# Mutational analysis of a minibinder against a bacterial acyl-CoA thioesterase

The target was a bacterial acyl-CoA thioesterase.

Target sequence: MSEKQAQRKVDDSRTVTEILAFPADANTAGNVYGGRILFWVDMVASLVARKHCGSAVATIRTEFDFREPVRVGDHLRLEAFITATFRRSFEVQVDVCIGRNYGRPERLAGRGYLVFSCLDEAGKAREVEPISVSTEEESERRRAAEERRELRKQWRKLEP

Starting binder sequence: HKRRVYLYIKSFDISLVETALEVLEKYDVIAYAVYEGKIYQLRRNGDKLEVFDSKNKLVKVLSV

In silico complex, binder last:
């Protein structure tokens, strides 16, 4: 790693993982447990985060939108990447897709946003290496991530 | 202290209850549901899921 500034691009953070859903992951009706999906999401997002930080990470927040059920035998493709970096934290998006099976098109089963910090050797949050955007799509995702961060501040004021 | 988990939902259905009970049993987290633009805290009480509104009032008790 030669320079921290402007050398890291969103695409460098992208990680794709494929998972086959087994009966042990599901209830007796054949629906994969939501907690199991969240475990896989956390794992893939943590790989992105650890690669970016080059150190231990802390998961501060998980937000997940379950859109479609996942069934035993589904082939899942989890795609994760950084949407935005902030001074001491960053956000990773994870898309959980059910892959093409028997001629059916790929479908989005859920989407998550996870917030991480990079930890120094004392276990404290440190400054995050910035990531640059180079496409309109990446810029829009960063803007959306900034909006989510502002909403999180508002919701924290409303939490008990 | 604890990480926060936010589950975006369209209804307080059995799928949410199963997911929330599992998450609260297995992980050291504060769990919330986001429903129709409002935030609710989810707490496990035995096999039941208790749902509290933003004023910390119990508004639902759900089970599988």
């Amino acid at each position: 790693m030669s320079e921290k500034q402007a050398q890291r691009k969103v695409d460098d953070s992208r990680t794709v993982t494929e998972i086959l859903a087994f009966p042990a992951d599901a209830n007796t009706a054949g629906n994969v447990y939501g907690g199991r999906i969240l475990f896989w999401v956390d794992m893939v997002a943590s790989l992105v985060a650890r690669k970016h930080c080059g150190s231990a990470v802390a998961t501060i927040r998980t937000e997940f939108d379950f859109r479609e059920p996942v069934r035993v035998g589904d082939h899942l493709r989890l795609e994760a990447f950084i949407t935005a970096t902030f001074r001491r934290s960053f956000e990773v998006q994870v898309d959980v897709c059910i892959g093409r099976n028997y001629g059916r098109p790929e479908r989005l089963a859920g989407r998550g946003y996870l917030v991480f910090s990079c930890l120094d050797e004392a276990g404290k949050a440190r400054e995050v290496e910035p990531i640059s955007v180079s496409t309109e799509e990446e810029s829009e995702r960063r803007r959306a991530a900034e909006e989510r961060r502002e909403l999180r501040k508002q919701w924290r004021k409303l939490e008990p | 202290h604890k990480r926060r988990v936010y589950l975006y939902i369209k209804s307080f259905d059995i799928s949410l209850v199963e997911t929330a009970l599992e998450v609260l049993e297995k992980y050291d987290v504060i769990a919330y549901a986001v429903y129709e633009g409002k935030i609710y805290q989810l707490r496990r009480n035995g096999d039941k899921l208790e749902v509290f509104d933003s004023k910390n009032k119990l508004v639902k008790v759900l089970s599988v």

All structures were computed, and each mutation's effect was inferred from a score for the predicted interface rather than measured.

## The binder's sheet and the target's C-terminus

Mutant 1 changed V to N at position 34 and I to R at position 39, and was predicted to bind far more weakly than the starting design. These neighbouring strand residues had rested against target W155 and E159, respectively. The mutant could not be placed reliably, perhaps because polar side chains disrupted a nonpolar patch on the sheet.

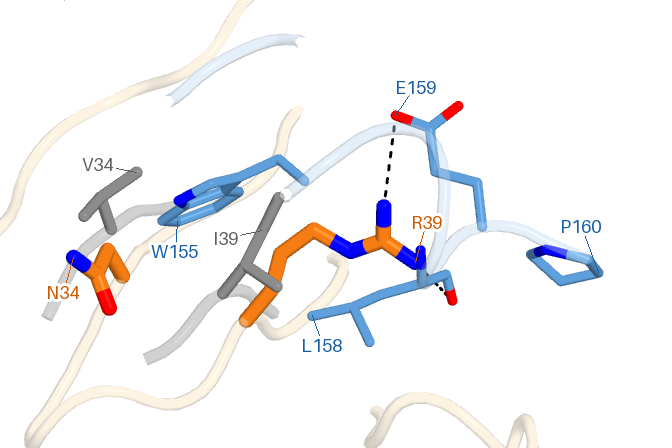
V to N at position 34 and I to R at position 39, with old side chains gray, new ones orange, and target W155, L158, E159 and P160 blue. The close-ups each come from a single predicted structure, whose polar contacts are dashed; the text follows the consensus of the predictions, so the two can differ.

Mutant 2, with Y to N at position 8 and Y to F at position 32, was superior by the score and became the current lead. On the first strand, binder N8 kept the backbone hydrogen bond to target F64 and the contact with D65, but gave up packing against E63, F64 and W155. Binder F32 still lay against target E159, without the hydroxyl's hydrogen bond. Binder R4 and Q41 gained contacts with target R156 and P160, respectively, which may have outweighed these losses.

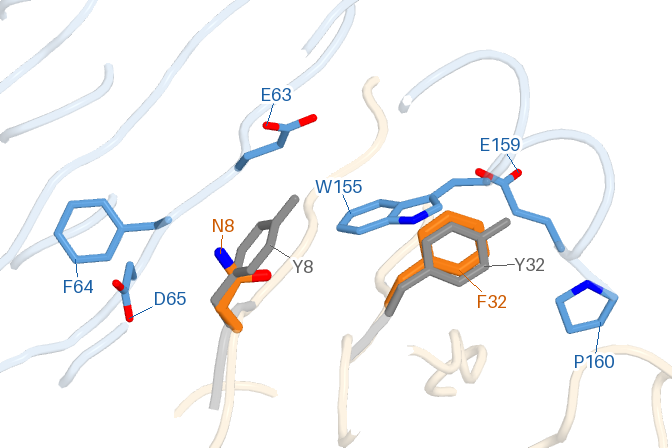
Y to N at position 8 and Y to F at position 32, with target E63, F64, D65, W155 and E159.

In mutant 3, V to R at position 5 and F to M at position 32 were together predicted to be severely damaging. Binder V5 had touched target T62, and binder F32 had touched target E159. No dependable complex emerged, so a poor fit of flexible side chains in the sheet remained only a possible cause.

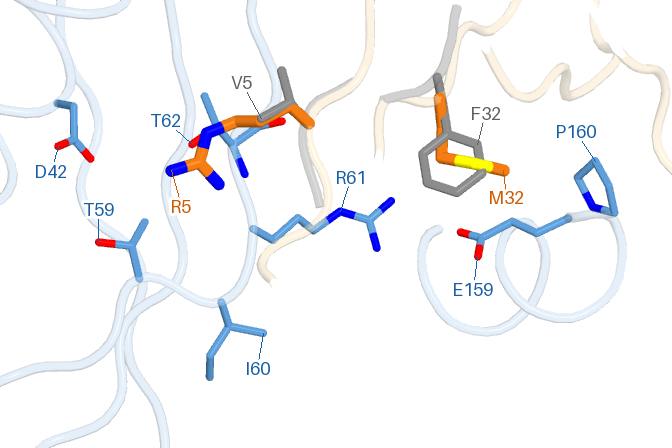
V to R at position 5 and F to M at position 32, overlaid on the earlier pose near target T62 and E159.

## The strand pairing and the flanking helix

Mutant 4 combined R to H at position 3, V to L at position 23 and Q to E at position 41. The set was predicted to be beneficial and was carried forward as the current lead. Just before the first strand, binder H3 gave up arginine's salt bridge to target D42 but hydrogen-bonded to T62 and packed against T59, R61 and T62. The longer L23 on the binder's helix reached target L38, and binder Y27 gained contact with target F39, plausibly burying more nonpolar surface. Binder E41 remained against target P160. No mutation could be credited alone.

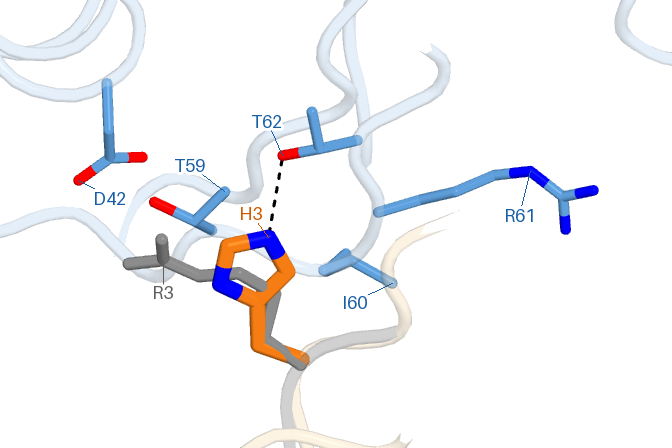
R to H at position 3, with target D42 and T59 to T62.

Mutant 5 carried E to N at position 22, D to I at position 53 and S to L at position 54, and was inferior by the score. The shorter N22 on the binder's helix only grazed target G35, where glutamate had packed. In a binder loop, I53 lost a marginal contact with target P160, while L54 stayed against target L158. Binder R4 also left target R156, suggesting a generally looser fit.

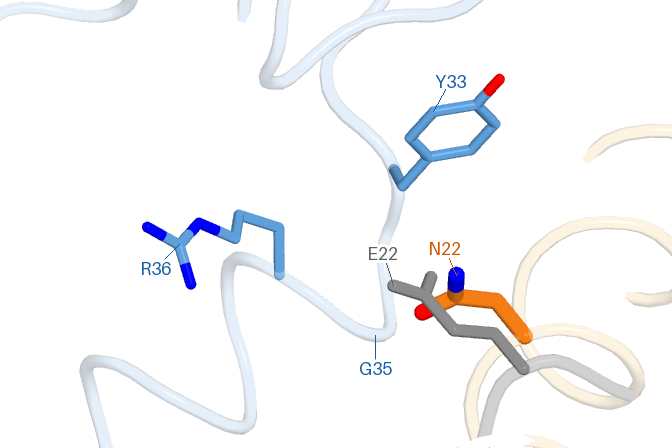
E to N at position 22, with target Y33, G35 and R36.

Mutant 6 introduced H to D at position 3, V to A at position 5 and F to I at position 32, a combination predicted to be strongly deleterious. Its binding mode was uncertain. Aspartate may have been repelled by target D42, and the smaller residues may have packed less well against target T62 and E159.

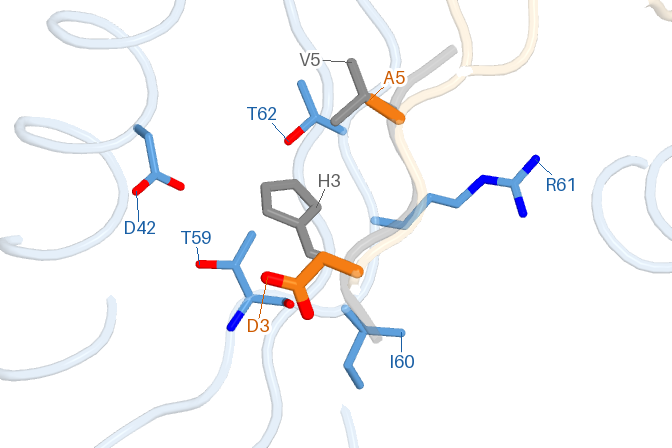
H to D at position 3 and V to A at position 5, overlaid on the earlier pose near target D42 and T59 to T62.

With Y to W at position 6, N to V at position 8 and L to W at position 23, mutant 7 was predicted to bind much more weakly. In the current lead, binder Y6 paired its backbone with target T62 and F64, packed against R61, E63, W155 and E159, and hydrogen-bonded to E159. Tryptophan might have been too bulky there or beside target L38, but no reliable structure was available to show this.

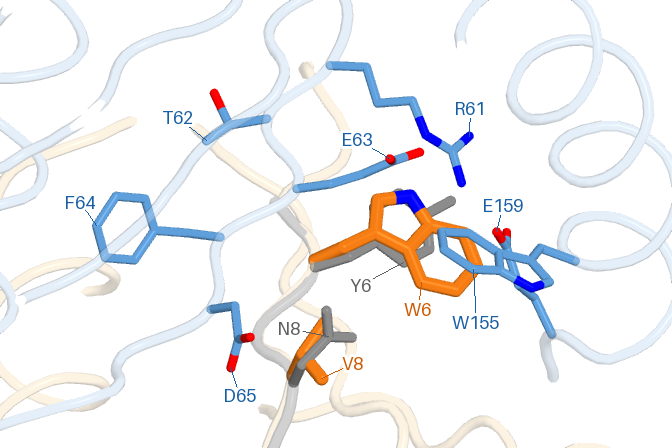
Y to W at position 6 and N to V at position 8, overlaid on the earlier pose near target R61 to D65, W155 and E159.

## The centre and rim of the interface

Mutant 8 changed K to F at position 2 and F to L at position 52, and the pair was predicted to be deleterious. Near the binder's N-terminus, F2 only brushed target I60, as lysine had. On the fourth strand, L52 lost a faint contact with target P160, and binder R4 parted from target R156. These small changes did not clearly explain the result.

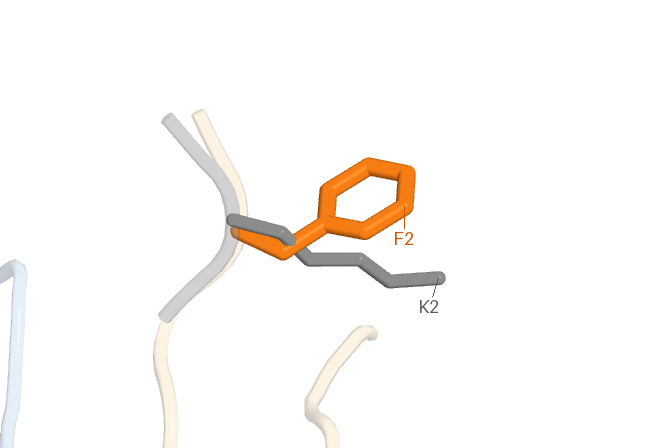
K to F at position 2, with no target residue near enough to draw.

Mutant 9, bearing Y to N at position 6, E to Q at position 18 and F to W at position 32, was far inferior by the score and yielded no trustworthy complex. Binder E18 had scarcely reached target N27, so losing the central ring at position 6 or crowding target E159 with tryptophan seemed likelier causes.

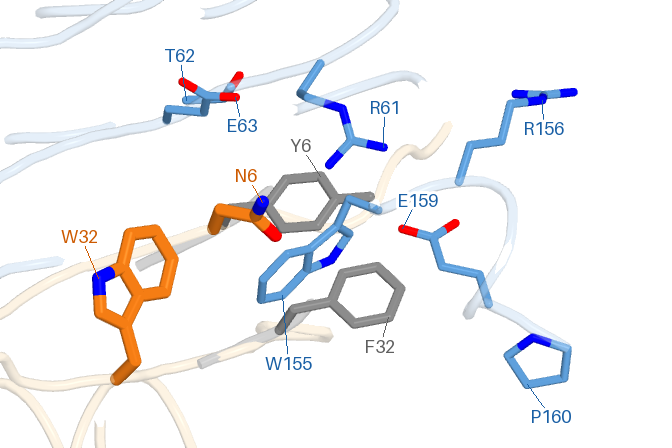
Y to N at position 6 and F to W at position 32, with target R61, E63, W155 and E159.

In mutant 10, I to F at position 30 and K to N at position 57 were predicted to be neutral and were not retained. Neither the strand site nor the loop site held a steady target contact before or after. Contacts of binder Y27 with target F39 and binder I39 with target E159 disappeared without evident cost.

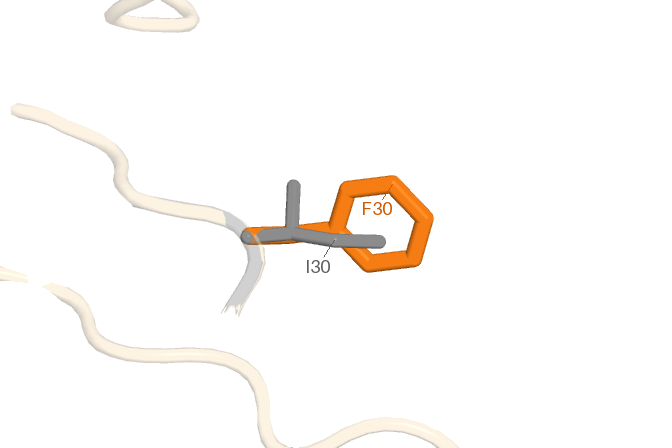
I to F at position 30, with no target residue near enough to draw.

Mutant 11 combined E to D at position 22, Y to N at position 27 and E to Y at position 41, and was predicted to bind more weakly. Binder D22 and Y41 preserved the contacts with target G35 and P160, whereas loop position 27 no longer reached target F39. Lost aromatic packing may have contributed, although mutant 10 had shed that contact without penalty.

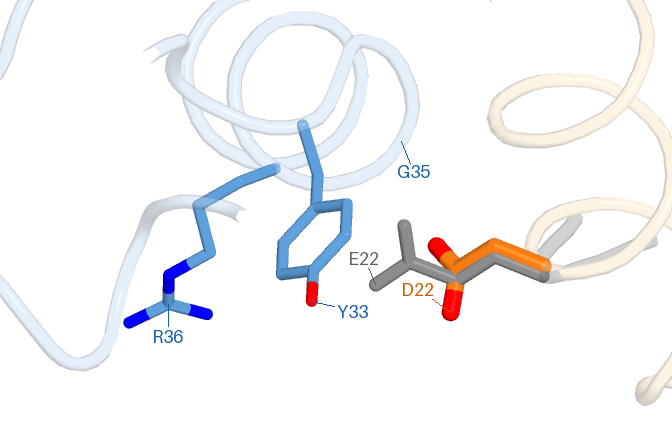
E to D at position 22, with target Y33, G35 and R36.

Mutant 12 reverted H to R at position 3, N to Y at position 8 and F to Y at position 32, which was predicted to be highly damaging. Binder R3 regained its salt bridge to target D42, binder Y8 its packing against target E63, and binder Y32 and Y6 their hydrogen bonds to target E159 and R61. The hydrogen bond from position 3 to target T62 was lost, as was binder Y27's contact with target F39. Extra polar contacts thus did not ensure a better prediction, and at least one of binder H3, N8 and F32 appeared important.

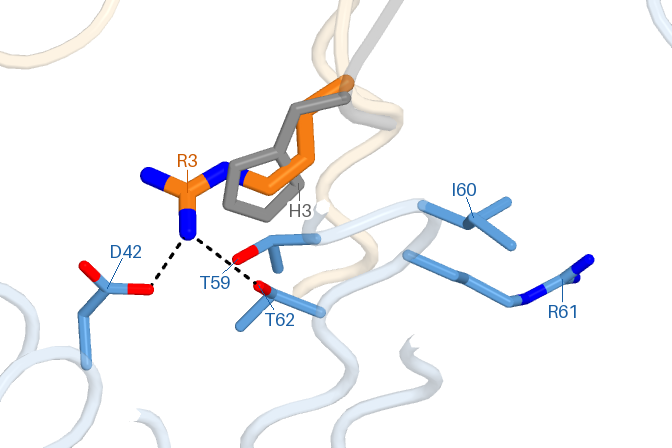
H to R at position 3, with target D42 and T59 to T62.

For mutant 13, V to K at position 34 and R to K at position 44 were predicted to be tolerated, without gain, and the current lead stood. Binder V34 no longer had a steady contact, but the longer lysine reached target W155, while position 44 stayed off the interface. Binder Y6 gained a hydrogen bond to target R61, and binder Y27 left target F39. Polarity at position 34 therefore seemed insufficient to explain mutant 1.

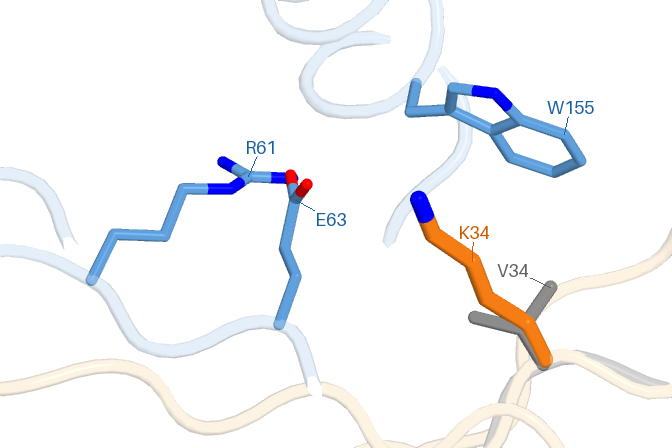
V to K at position 34, with target R61, E63 and W155.

## The first strand and the loop facing the target's C-terminus

Mutant 14 carried Y to A at position 6, L to Y at position 7 and S to A at position 54. Much weaker binding was predicted, with no well-defined placement. Alanine could hardly have bridged the target's strand and C-terminal region as binder Y6 did, and a larger residue at position 7 may have crowded target L38, F64 and F66, which leucine had lightly touched.

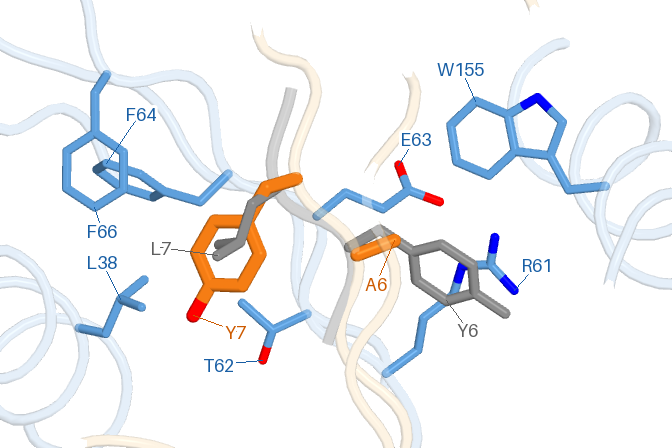
Y to A at position 6 and L to Y at position 7, overlaid on the earlier pose near target L38, R61 to F64, F66 and W155.

Mutant 15, with E to Q at position 18, Y to F at position 27 and N to W at position 56, was inferior by the score. Binder Q18 remained marginal to target N27, and binder W56 kept the loop's contact with target P160. Binder F27 only skimmed target F39, but this alone was an unconvincing explanation, given mutants 10 and 13.

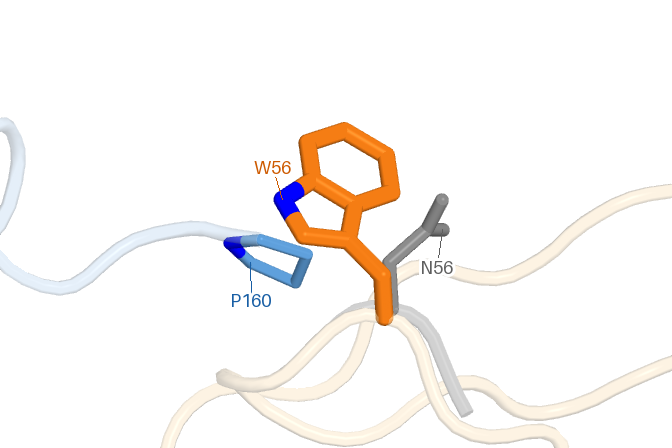
N to W at position 56, with target P160.

In mutant 16, Y to E at position 6 and S to R at position 54 were predicted to be severely deleterious, and the complex could not be modelled with confidence. Glutamate removed the aromatic ring and would have put negative charge near target E63 and E159. Any effect of arginine replacing serine beside target L158 could not be separated from this.

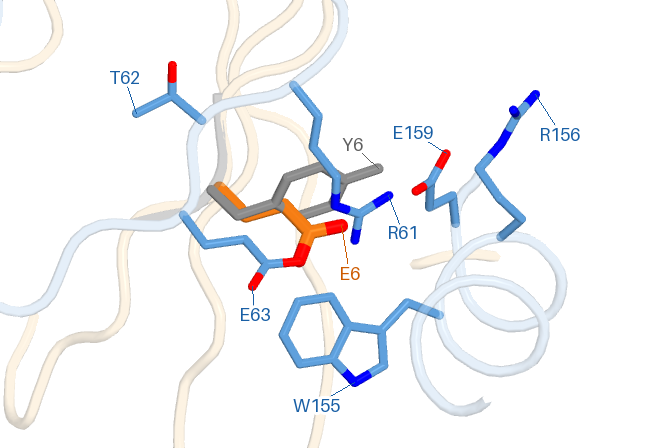
Y to E at position 6, overlaid on the earlier pose near target R61, E63, W155 and E159.

Mutant 17 changed N to P at position 8, E to D at position 18 and N to L at position 56, and was predicted to bind far more weakly. No reliable arrangement was found. Proline lacks a backbone amide hydrogen and distorts strands, so disrupted pairing with target F64 seemed a likelier cause than the peripheral changes near target N27 and P160.

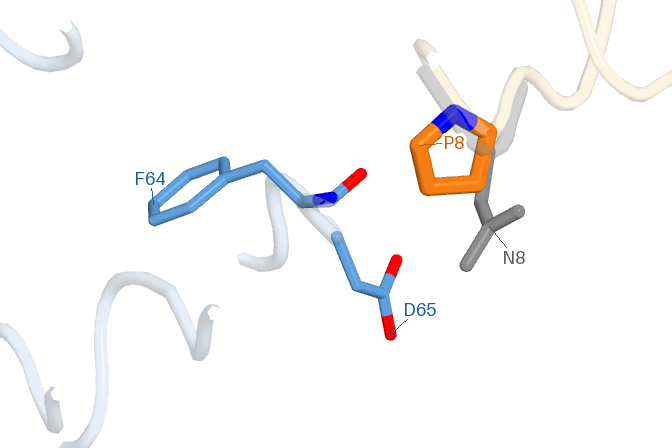
N to P at position 8, overlaid on the earlier pose near target F64 and D65.

## The interface as a whole

Mutant 4 was the best design overall, with a confidently modelled interface, and was far superior to the start by the score. It carried H3, N8, L23, F32 and E41.

Final binder sequence: HKHRVYLNIKSFDISLVETALELLEKYDVIAFAVYEGKIYELRRNGDKLEVFDSKNKLVKVLSV

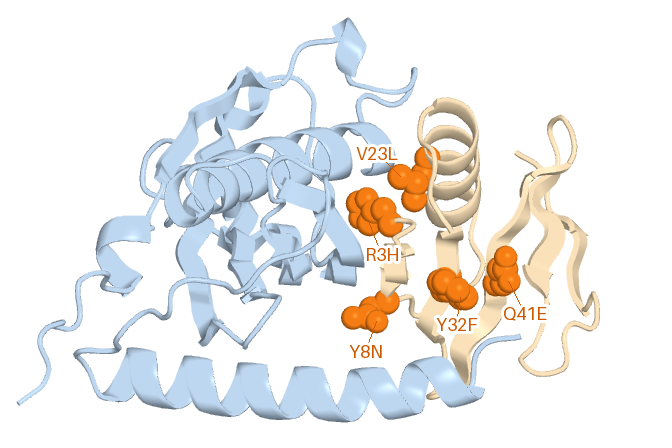
The final complex, with the target pale blue, the binder pale orange and side chains that differ from the start as orange spheres.

The predictions favored a binder strand whose backbone at positions 4, 6 and 8 paired with target I60, T62 and F64. Binder R4 supplied a positive charge for target E159, and Y6 supplied a hydrogen-bonding aromatic side chain between the target's strand and C-terminal region. Every mutant replacing Y6 fared far worse, although each carried other mutations.

Around this core, the preferred binder combined histidine at position 3, valine at 5, a small polar residue at 8 and phenylalanine at 32. Its helix placed T19 against target G34 and F66, E22 against G35 and a medium-sized aliphatic residue, L23, against L38. Binder I39, E41, S54 and N56 lined the target's C-terminal region.

The predictions disfavored combinations that put proline in the pairing strand, acidic residues at positions 3 or 6, arginine at 5 or 39, or tryptophan at 6, 23 or 32. Because mutations were always made together, these preferences remained inferences from combinations.